Tuning an antibody Fv against a helix-turn-helix protein

The target was a helix-turn-helix domain protein: MLGGDRLKFLRIYHSLTQKHMAECLGCSTRWIKGIERCEVIPTEKMYHDWLDCCYGLLKPREEKKTSKKAKVKNNSVKQ

The starting antibody Fv was: VH: QVQLQQSGAELVKPGASVKLSCKASGYTSTGFVSYWVKQRPGQGLEWIGEISSDIDYTNFNEKFKSKATLTVDKSSSTAYMQLSSLTSEDSAVYYCTRLGDSVYWGQGTLVTVSA VL: DIQMTQSPASLSVSVGETVTITCRASENINKRLAWYQQKQGKSPQLLVYAASNLADGVPSRFSGSGSGTQYSLKINSLQSEDFGSYYCQHLSNPPYTFGGGTKLEIK

Folding the sequences together gives this model.
């Protein structure tokens, strides 16, 4: 796994906000901040979702009409 | 301090293949994201493609999809690029990169394709 | 594919001058843009990421700006070590193409 400081760089390098990442992962920005400060170890799912979000393979969940159709990222990055 | 060491210069014949390596040292993470760049003499930079060590993800510039194959060996922190069916158009310096707390660049590998 | 149009292609300037290099993207890239410096015979080095964040160790005379399709790298009070080539790169969606480059030469 990339450490929290490297996950932070990857997020910023892709011009993503902590809010955007939180919406991709379906968690609070407090969790994002904790991961980036190396205070919380992300689960394997959260880690892979972080990478998918940076590469545009996972999109933020929408809070308006479309948020009720929240996209679930299956374990569907197959190869 | 992160350092990327690329394999040495290659002199190869048309139609051959070559496999370039890029090994990282001076970091504590086992995962990485790497991309490769081509630069012909006196020319600009061309993005070839990228690979993740930790998720099933590769992506290529369409121009290079049939030319380049990217692989990783996570345990040795090494990325590889194989160039196939070489022609004179493939003569260039090839750089590897690594995304960490910055973008790190290898020193480049010169590939010369000559009859 | 997103095309990056970088200008000027070359620029002849003196030490102490202020230089601005621009990149235009063929579509909105949402500040997903990096700038690199390549000195003669060397690997490229990251200067700016996410349009406006200076990489560690980059002098404050460098600055990046822009949004949407228009981006700029500014070098205030040019130093002798700043001569070389400069490239933008977008990071919106693959392929992550580079601009054509700007060669910065001593006048």
């Amino acid at each position: 796994m990339l450490g929290g400081d490297r996950l932070k760089f990857l997020r910023i390098y892709h011009s993503l906000t902590q809010k955007h990442m939180a919406e991709c992962l379906g968690c609070s920005t407090r969790w994002i901040k904790g991961i980036e400060r190396c205070e919380v170890i992300p689960t394997e799912k959260m880690y892979h979702d972080w990478l998918d979000c940076c590469y545009g393979l996972l999109k933020p969940r929408e809070e308006k009409k479309t948020s009720k159709k929240a996209k679930v990222k299956n374990n569907s990055v197959k190869q | 301090q992160v350092q990327l060491q690329q394999s040495g210069a290659e002199l190869v014949k048309p139609g051959a293949s070559v496999k370039l390596s890029c090994k990282a040292s001076g970091y504590t993470s086992t995962g990485f994201v790497s991309y490769w760049v081509k630069q012909r003499p006196g020319q600009g930079l061309e993005w070839i493609g990228e690979i993740s060590s930790d998720i099933d993800y590769t992506n290529f510039n369409e121009k290079f999809k049939s030319k380049a194959t990217l692989t990783v060996d996570k345990s040795s922190s090494t990325a590889y690029m194989q160039l196939s069916s070489l022609t004179s158009e493939d003569s260039a310096v090839y750089y590897c990169t690594r995304l960490g707390d910055s973008v790190y660049w290898g020193q480049g590998t010169l590939v010369t394709v000559s009859a | 594919d997103i095309q990056m149009t970088q200008s000027p292609a070359s620029l002849s300037v003196s030490v102490g001058e202020t230089v601005t290099i621009t990149c235009r993207a063929s579509e909105n890239i949402n500040k997903r843009l990096a700038w690199y410096q390549q000195k003669q015979g060397k690997s490229p080095q990251l200067l700016v990421y996410a349009a406006s964040n200076l990489a560690d160790g980059v002098p404050s005379r460098f600055s990046g700006s822009g949004s949407g399709t228009q981006y700029s790298l500014k070098i205030n009070s040019l130093q002798s070590e700043d001569f070389g080539s400069y490239y933008c790169q977008h990071l919106s969606n693959p392929p992550y193409t580079f601009g054509g480059g700007t060669k910065l030469e001593i006048k």

The site included two helical stretches of the target, one carrying Arg6, Phe9, Ile12, Tyr13 and His14, the other Tyr47, His48, Leu51 and Tyr55, along with loop residues such as Met1 and Ser15. Antibody residues are marked VH or VL and numbered sequentially along each chain; unmarked residues belong to the target. All structures and binding outcomes here were predicted by computer, not measured. Each round modified the best design so far, the incumbent.

Round 1 tried VH T58I, at a CDR-H2 threonine with no steady target contact. Here the substitution was predicted to lower binding. The variant could not be docked with confidence, and the contacts offered no explanation.

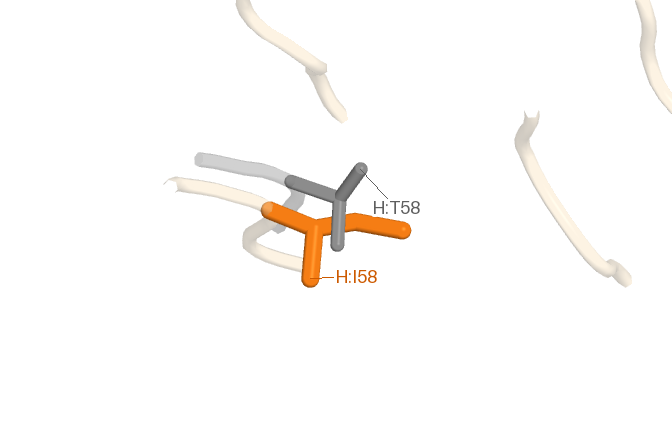
VH T58I, with no target residue near enough to draw; close-ups show old side chains in gray, new ones in orange and target residues in blue. Here and below, any dashes link polar atoms that lie close in one sampled model; some don't hold up in repeat predictions, and the text doesn't count them.

Round 2 made VH G31N in CDR-H1, where the glycine grazed Met1 and Leu2. The variant was flagged as probably far looser than the incumbent. No reliable pose emerged. Glycine may have left room for the target's N-terminus, or allowed a backbone bend that asparagine disfavored.

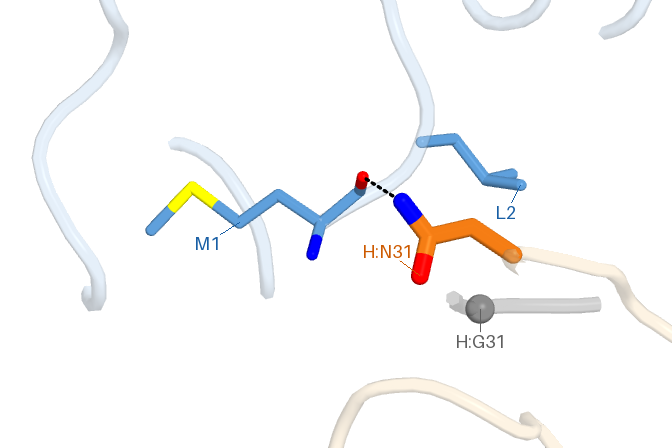
VH G31N beside target Met1 and Leu2.

Round 3 paired VH F32W in CDR-H1 with VH G100L in CDR-H3. The phenylalanine had brushed Leu2, and the glycine Arg6 and Phe9. The predicted change in binding was a decrease, and the pose became uncertain. Both substitutions added bulk, so crowding was plausible, but neither could be blamed individually.

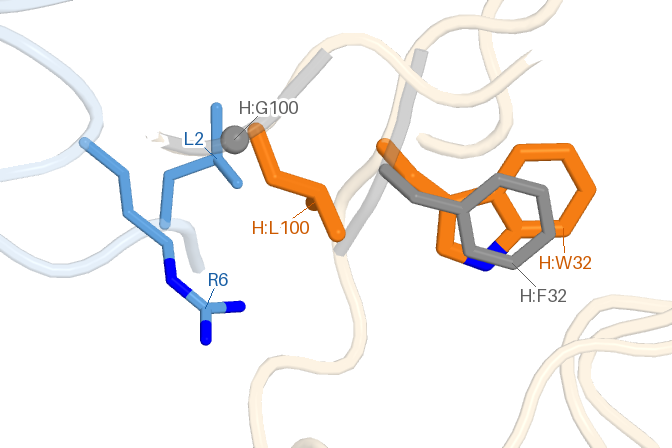
VH F32W and VH G100L with target Leu2 and Arg6.

Round 4 tested VL A50I, at a CDR-L2 alanine resting against Ile12 and Ser15. Here modelled binding fell sharply, with no dependable placement of the antibody. A methyl group probably filled the available space, leaving none for a branched isoleucine.

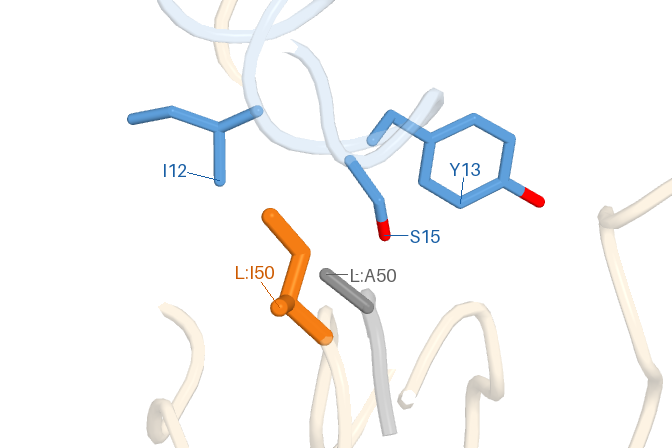
VL A50I with target Ile12, Tyr13 and Ser15.

Round 5 made VH D54E in CDR-H2. The aspartate hydrogen-bonded to Tyr47 and lay against it, while its backbone hydrogen-bonded to His48. The variant came out as probably looser than the incumbent, and its pose was unresolved. Glutamate kept the charge, but its extra methylene may have carried the carboxylate out of position.

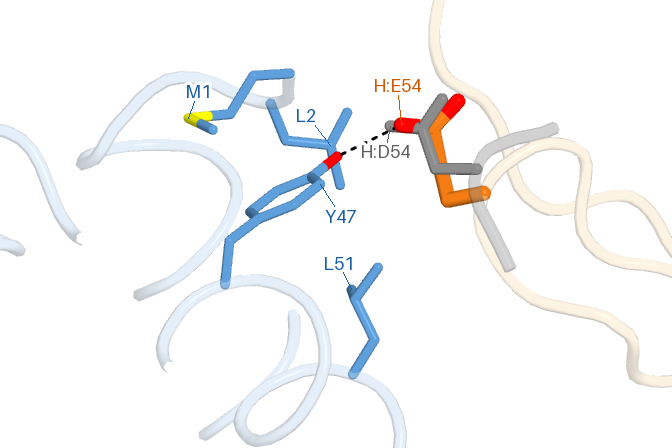
VH D54E with target Met1, Leu2, Tyr47 and Leu51.

Round 6 tried VH S52V, at a CDR-H2 serine only just in reach of Leu51. The computed change in binding was an increase, and this design became the incumbent. The valine settled against Tyr55, and framework VL Leu46 gained contact with Phe9. A compact nonpolar side chain likely suited the Leu51 and Tyr55 surface better than a hydroxyl did.

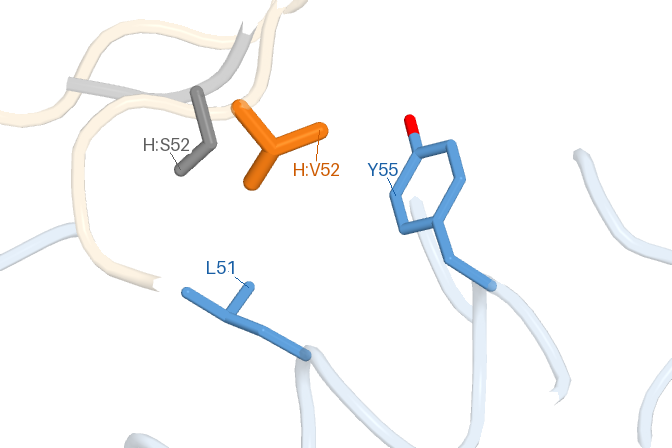
VH S52V with target Leu51 and Tyr55.

Round 7 introduced VL S92R in CDR-L3, where the serine had no lasting contact with the target. Here predicted binding dropped. The arginine ended up near Lys59, positive beside positive, which suggested repulsion. The backbone hydrogen bond from VH Asp54 to His48 also disappeared, as did the packing of VH Ile55 on Asp52 and of VL Leu46 on Phe9.

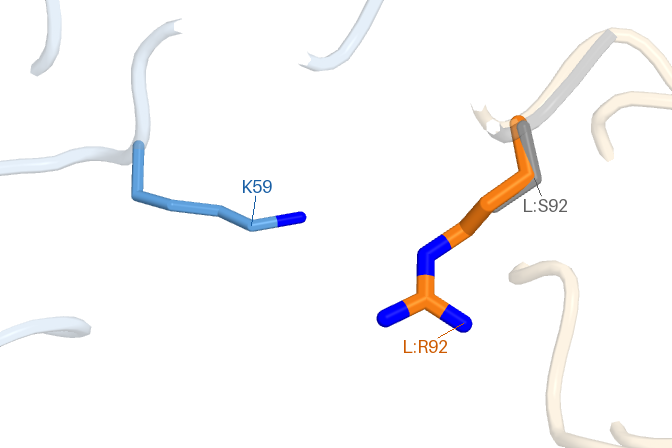
VL S92R with target Lys59, the old binder overlaid on the new pose.

Round 8 made VL R32F in CDR-L1. The arginine lay against His14 and hydrogen-bonded to its backbone. The substitution was flagged as probably looser than the incumbent. Phenylalanine leaned on Ser15 instead, without the hydrogen bond. A rigid, uncharged ring may have been a poor match for the polar end of this helix.

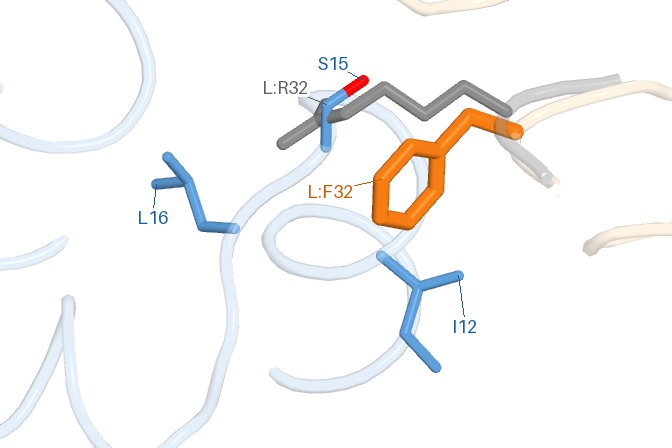
VL R32F with target Ile12, Ser15 and Leu16, the old binder overlaid on the new pose.

Round 9 returned to the aspartate bonded to Tyr47 and His48, with VH D54N. The predicted change was a large decrease in binding, and no trustworthy pose was found. Asparagine has nearly the same shape but no charge. Together with the glutamate result, this suggested that both the carboxylate and its short reach mattered.

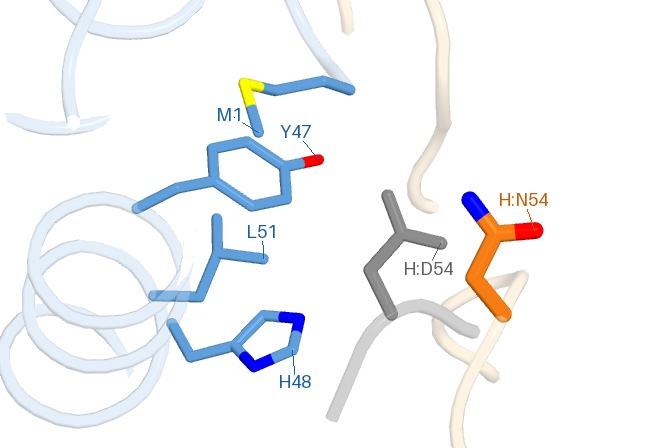
VH D54N with target Met1, Tyr47, His48 and Leu51, the variant overlaid on the earlier pose.

Round 10 tried VL R32K, again replacing the arginine that touched His14 and bonded to its backbone. Here the substitution was predicted to raise binding, and it joined VH S52V in the incumbent. Lysine lay against Ser15 and gave up the hydrogen bond, just as phenylalanine had, so contacts alone did not explain the difference. A slim, flexible, positive side chain may have fitted best, since the C-terminal end of a helix tends to favor positive charge.

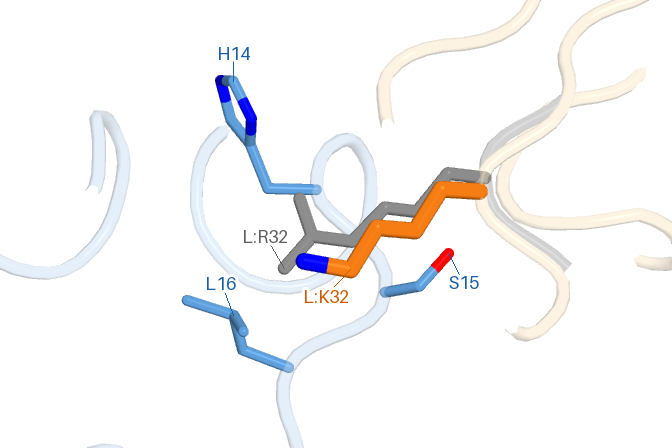
VL R32K with target His14, Ser15 and Leu16.

Round 11 made VH Y35L, at a CDR-H1 tyrosine that hydrogen-bonded to Tyr13 in the incumbent. The variant was modelled as probably looser. Leucine made no steady contact with the target, presumably because it was shorter and had no hydroxyl to offer.

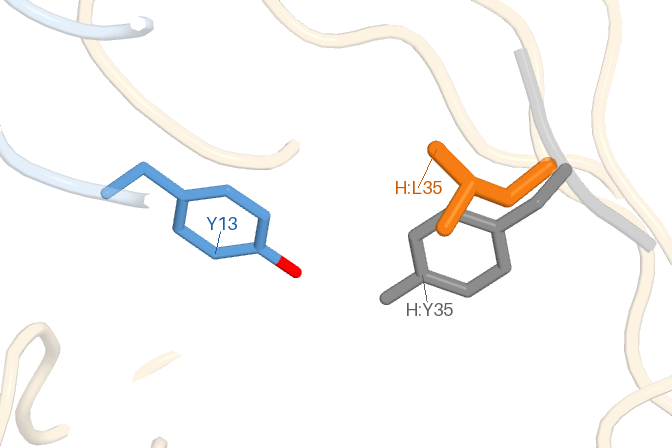
VH Y35L with target Tyr13.

Round 12 tested VH E50Y, at a CDR-H2 glutamate packed against Tyr55. The computed change in binding was a steep decrease. With no credible pose to inspect, the cause stayed uncertain, but the ring may have been too bulky, or the acidic group may have been needed.

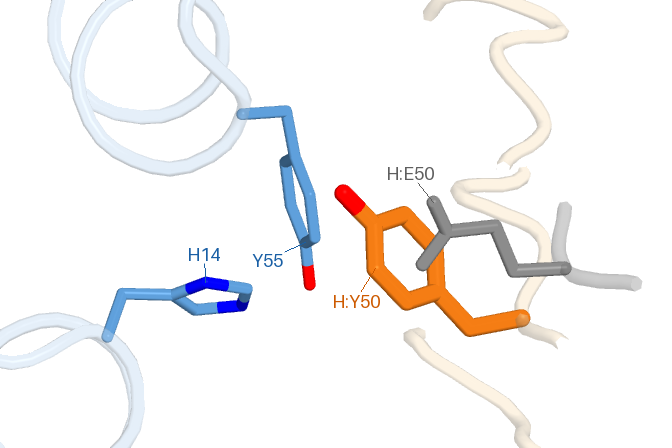
VH E50Y with target His14 and Tyr55.

Round 13 combined VH D54M with VL Y49F. The aspartate held Tyr47 and His48, while the framework tyrosine covered Phe9, Ile12 and Tyr13. Here the pair lowered predicted binding greatly. Methionine packed against Tyr47, His48 and Leu51 and kept the backbone bond to His48, but lost the hydrogen bond to Tyr47. Phenylalanine kept the tyrosine's partners, and VH Val33 picked up Tyr55. Earlier rounds made the missing aspartate the likelier cause, although the two substitutions were never separated.

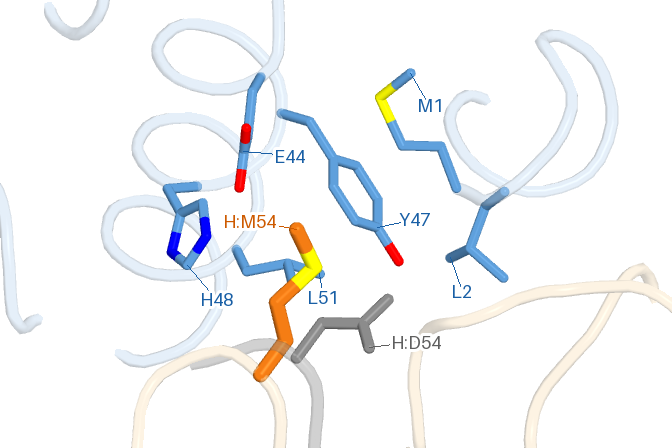
VH D54M with target residues including Tyr47, His48 and Leu51.

Round 14 paired VH S102G in CDR-H3 with VL L91I in CDR-L3. The serine skimmed Phe9, and the leucine sat against Tyr13. The pair was flagged as probably tighter than the incumbent, and both were carried forward. Glycine still only skimmed Phe9, whereas isoleucine reached His14 as well as Tyr13. Branching nearer the backbone may have improved the fit, though this round alone could not divide the credit.

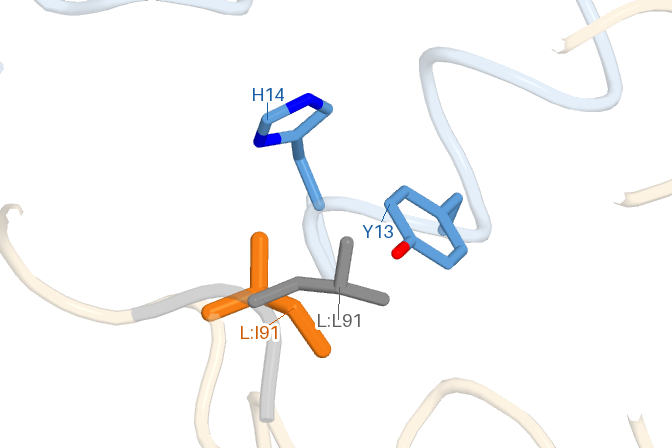
VL L91I with target Tyr13 and His14.

Round 15 tried VH F32L, at a CDR-H1 phenylalanine that by then had no steady target contact. Predicted binding showed essentially no change, so the incumbent stayed. Leucine did not engage the target either. VH Leu99 gained a backbone hydrogen bond to Arg6 while VH Ser29 lost its bond to the Met1 backbone, possibly an even trade.

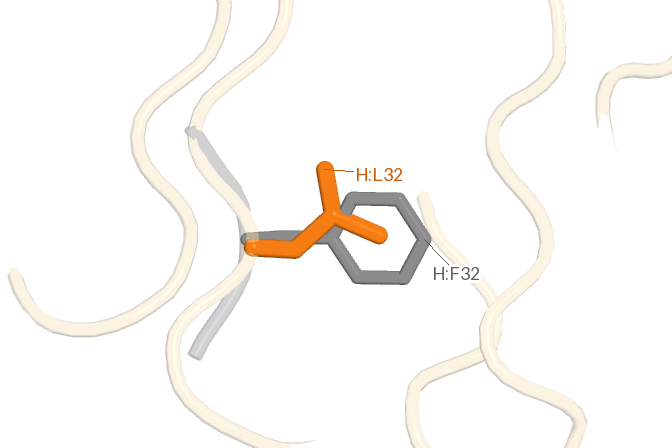
VH F32L, with no target residue near enough to draw.

Round 16 shortened two CDR-H2 side chains with VH E50D and VH I55V. The glutamate had rested on Tyr55, and the isoleucine on His48 and Leu51. Here modelled binding fell. Aspartate hardly reached Tyr55, valine moved onto Tyr47, and the pose shifted. VH Val33 and VH Val52 met Leu2, and VH Tyr57 met Leu51, but VH Tyr27 left Arg6, and VH Ser29 and VH Thr30 lost their hydrogen bonds to Met1. The extra length at one or both positions had probably helped seat the antibody.

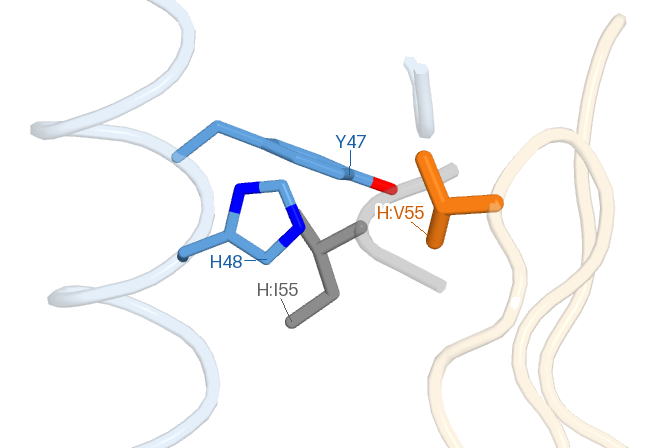
VH I55V with target Tyr47 and His48, the old binder overlaid on the new pose.

Round 17 made VH G102S, restoring serine where glycine lightly touched Phe9. The result was probably indistinguishable from the incumbent in predicted binding, and the glycine stayed. Serine made the same faint contact. This pointed to VL L91I as the main source of the gain in round 14.

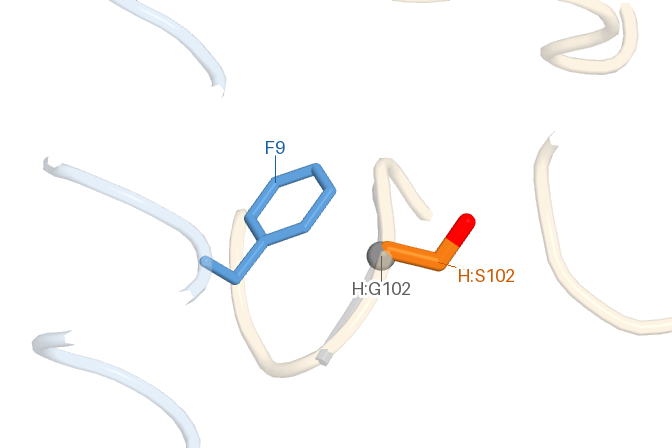
VH G102S with target Phe9.

Round 18 retried VH T58I, at a threonine still without steady target contact. The computed change in binding was negligible, and the incumbent was kept. Isoleucine also stayed clear of the target. The contrast with round 1 suggested that a substitution's predicted effect can depend on the design around it.

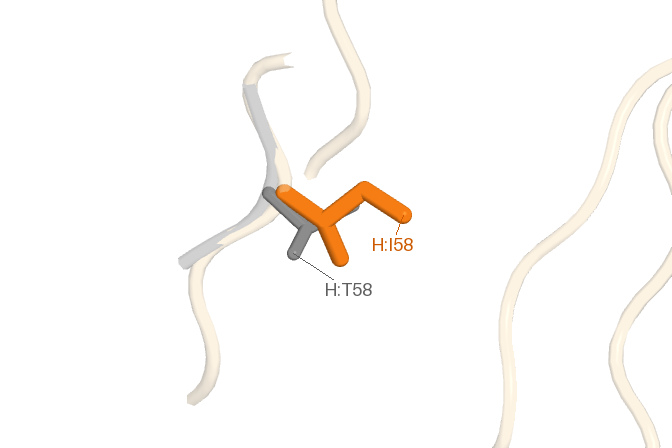
VH T58I, with no target residue near enough to draw.

The best design carried VH S52V, VH S102G, VL R32K and VL L91I. It was predicted to bind far better than the start, with moderate confidence in its interface. Its sequence was: VH: QVQLQQSGAELVKPGASVKLSCKASGYTSTGFVSYWVKQRPGQGLEWIGEIVSDIDYTNFNEKFKSKATLTVDKSSSTAYMQLSSLTSEDSAVYYCTRLGDGVYWGQGTLVTVSA VL: DIQMTQSPASLSVSVGETVTITCRASENINKKLAWYQQKQGKSPQLLVYAASNLADGVPSRFSGSGSGTQYSLKINSLQSEDFGSYYCQHISNPPYTFGGGTKLEIK

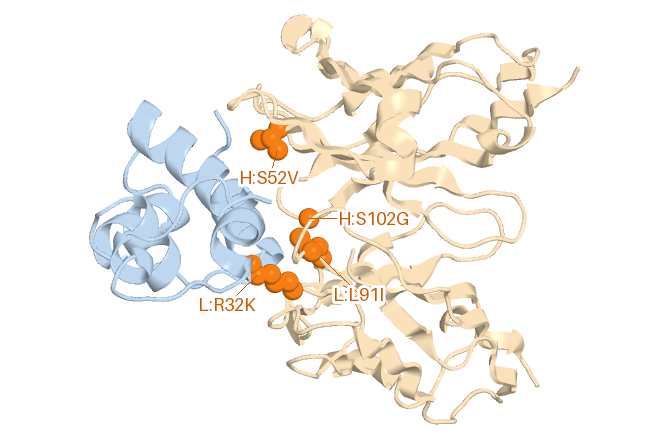
The final complex, with the target in pale blue, the binder in pale orange and side chains that differ from the start as orange spheres.

On the first helical stretch, the predictions favored nonpolar and aromatic cover for Phe9, Ile12 and Tyr13, supplied by VH Leu99, VH Val103, VL Leu46, VL Tyr49 and VL Ile91, with a hydrogen bond from VL Tyr36 to Tyr13. They preferred tyrosine to leucine at VH 35, a small residue at VL 50, and lysine at VL 32, which finished against His14.

On the second stretch, they favored a short acid, VH Asp54, at Tyr47 and His48, with VH Ile55 against His48 and Leu51. Tyr55 was best served by VH Glu50 and the compact VH Val52, alongside VH Tyr57. Near the N-terminus, the best design kept glycine at VH 31 and hydrogen bonds from VH Ser29 and VH Thr30 to the Met1 backbone.

The predictions argued against extra bulk at VH 31, VH 50 and VL 50, against replacing VH Asp54 even with a close relative, and against positive charge near Lys59. One like-charge pairing, VH Asp101 near Asp5, remained untested.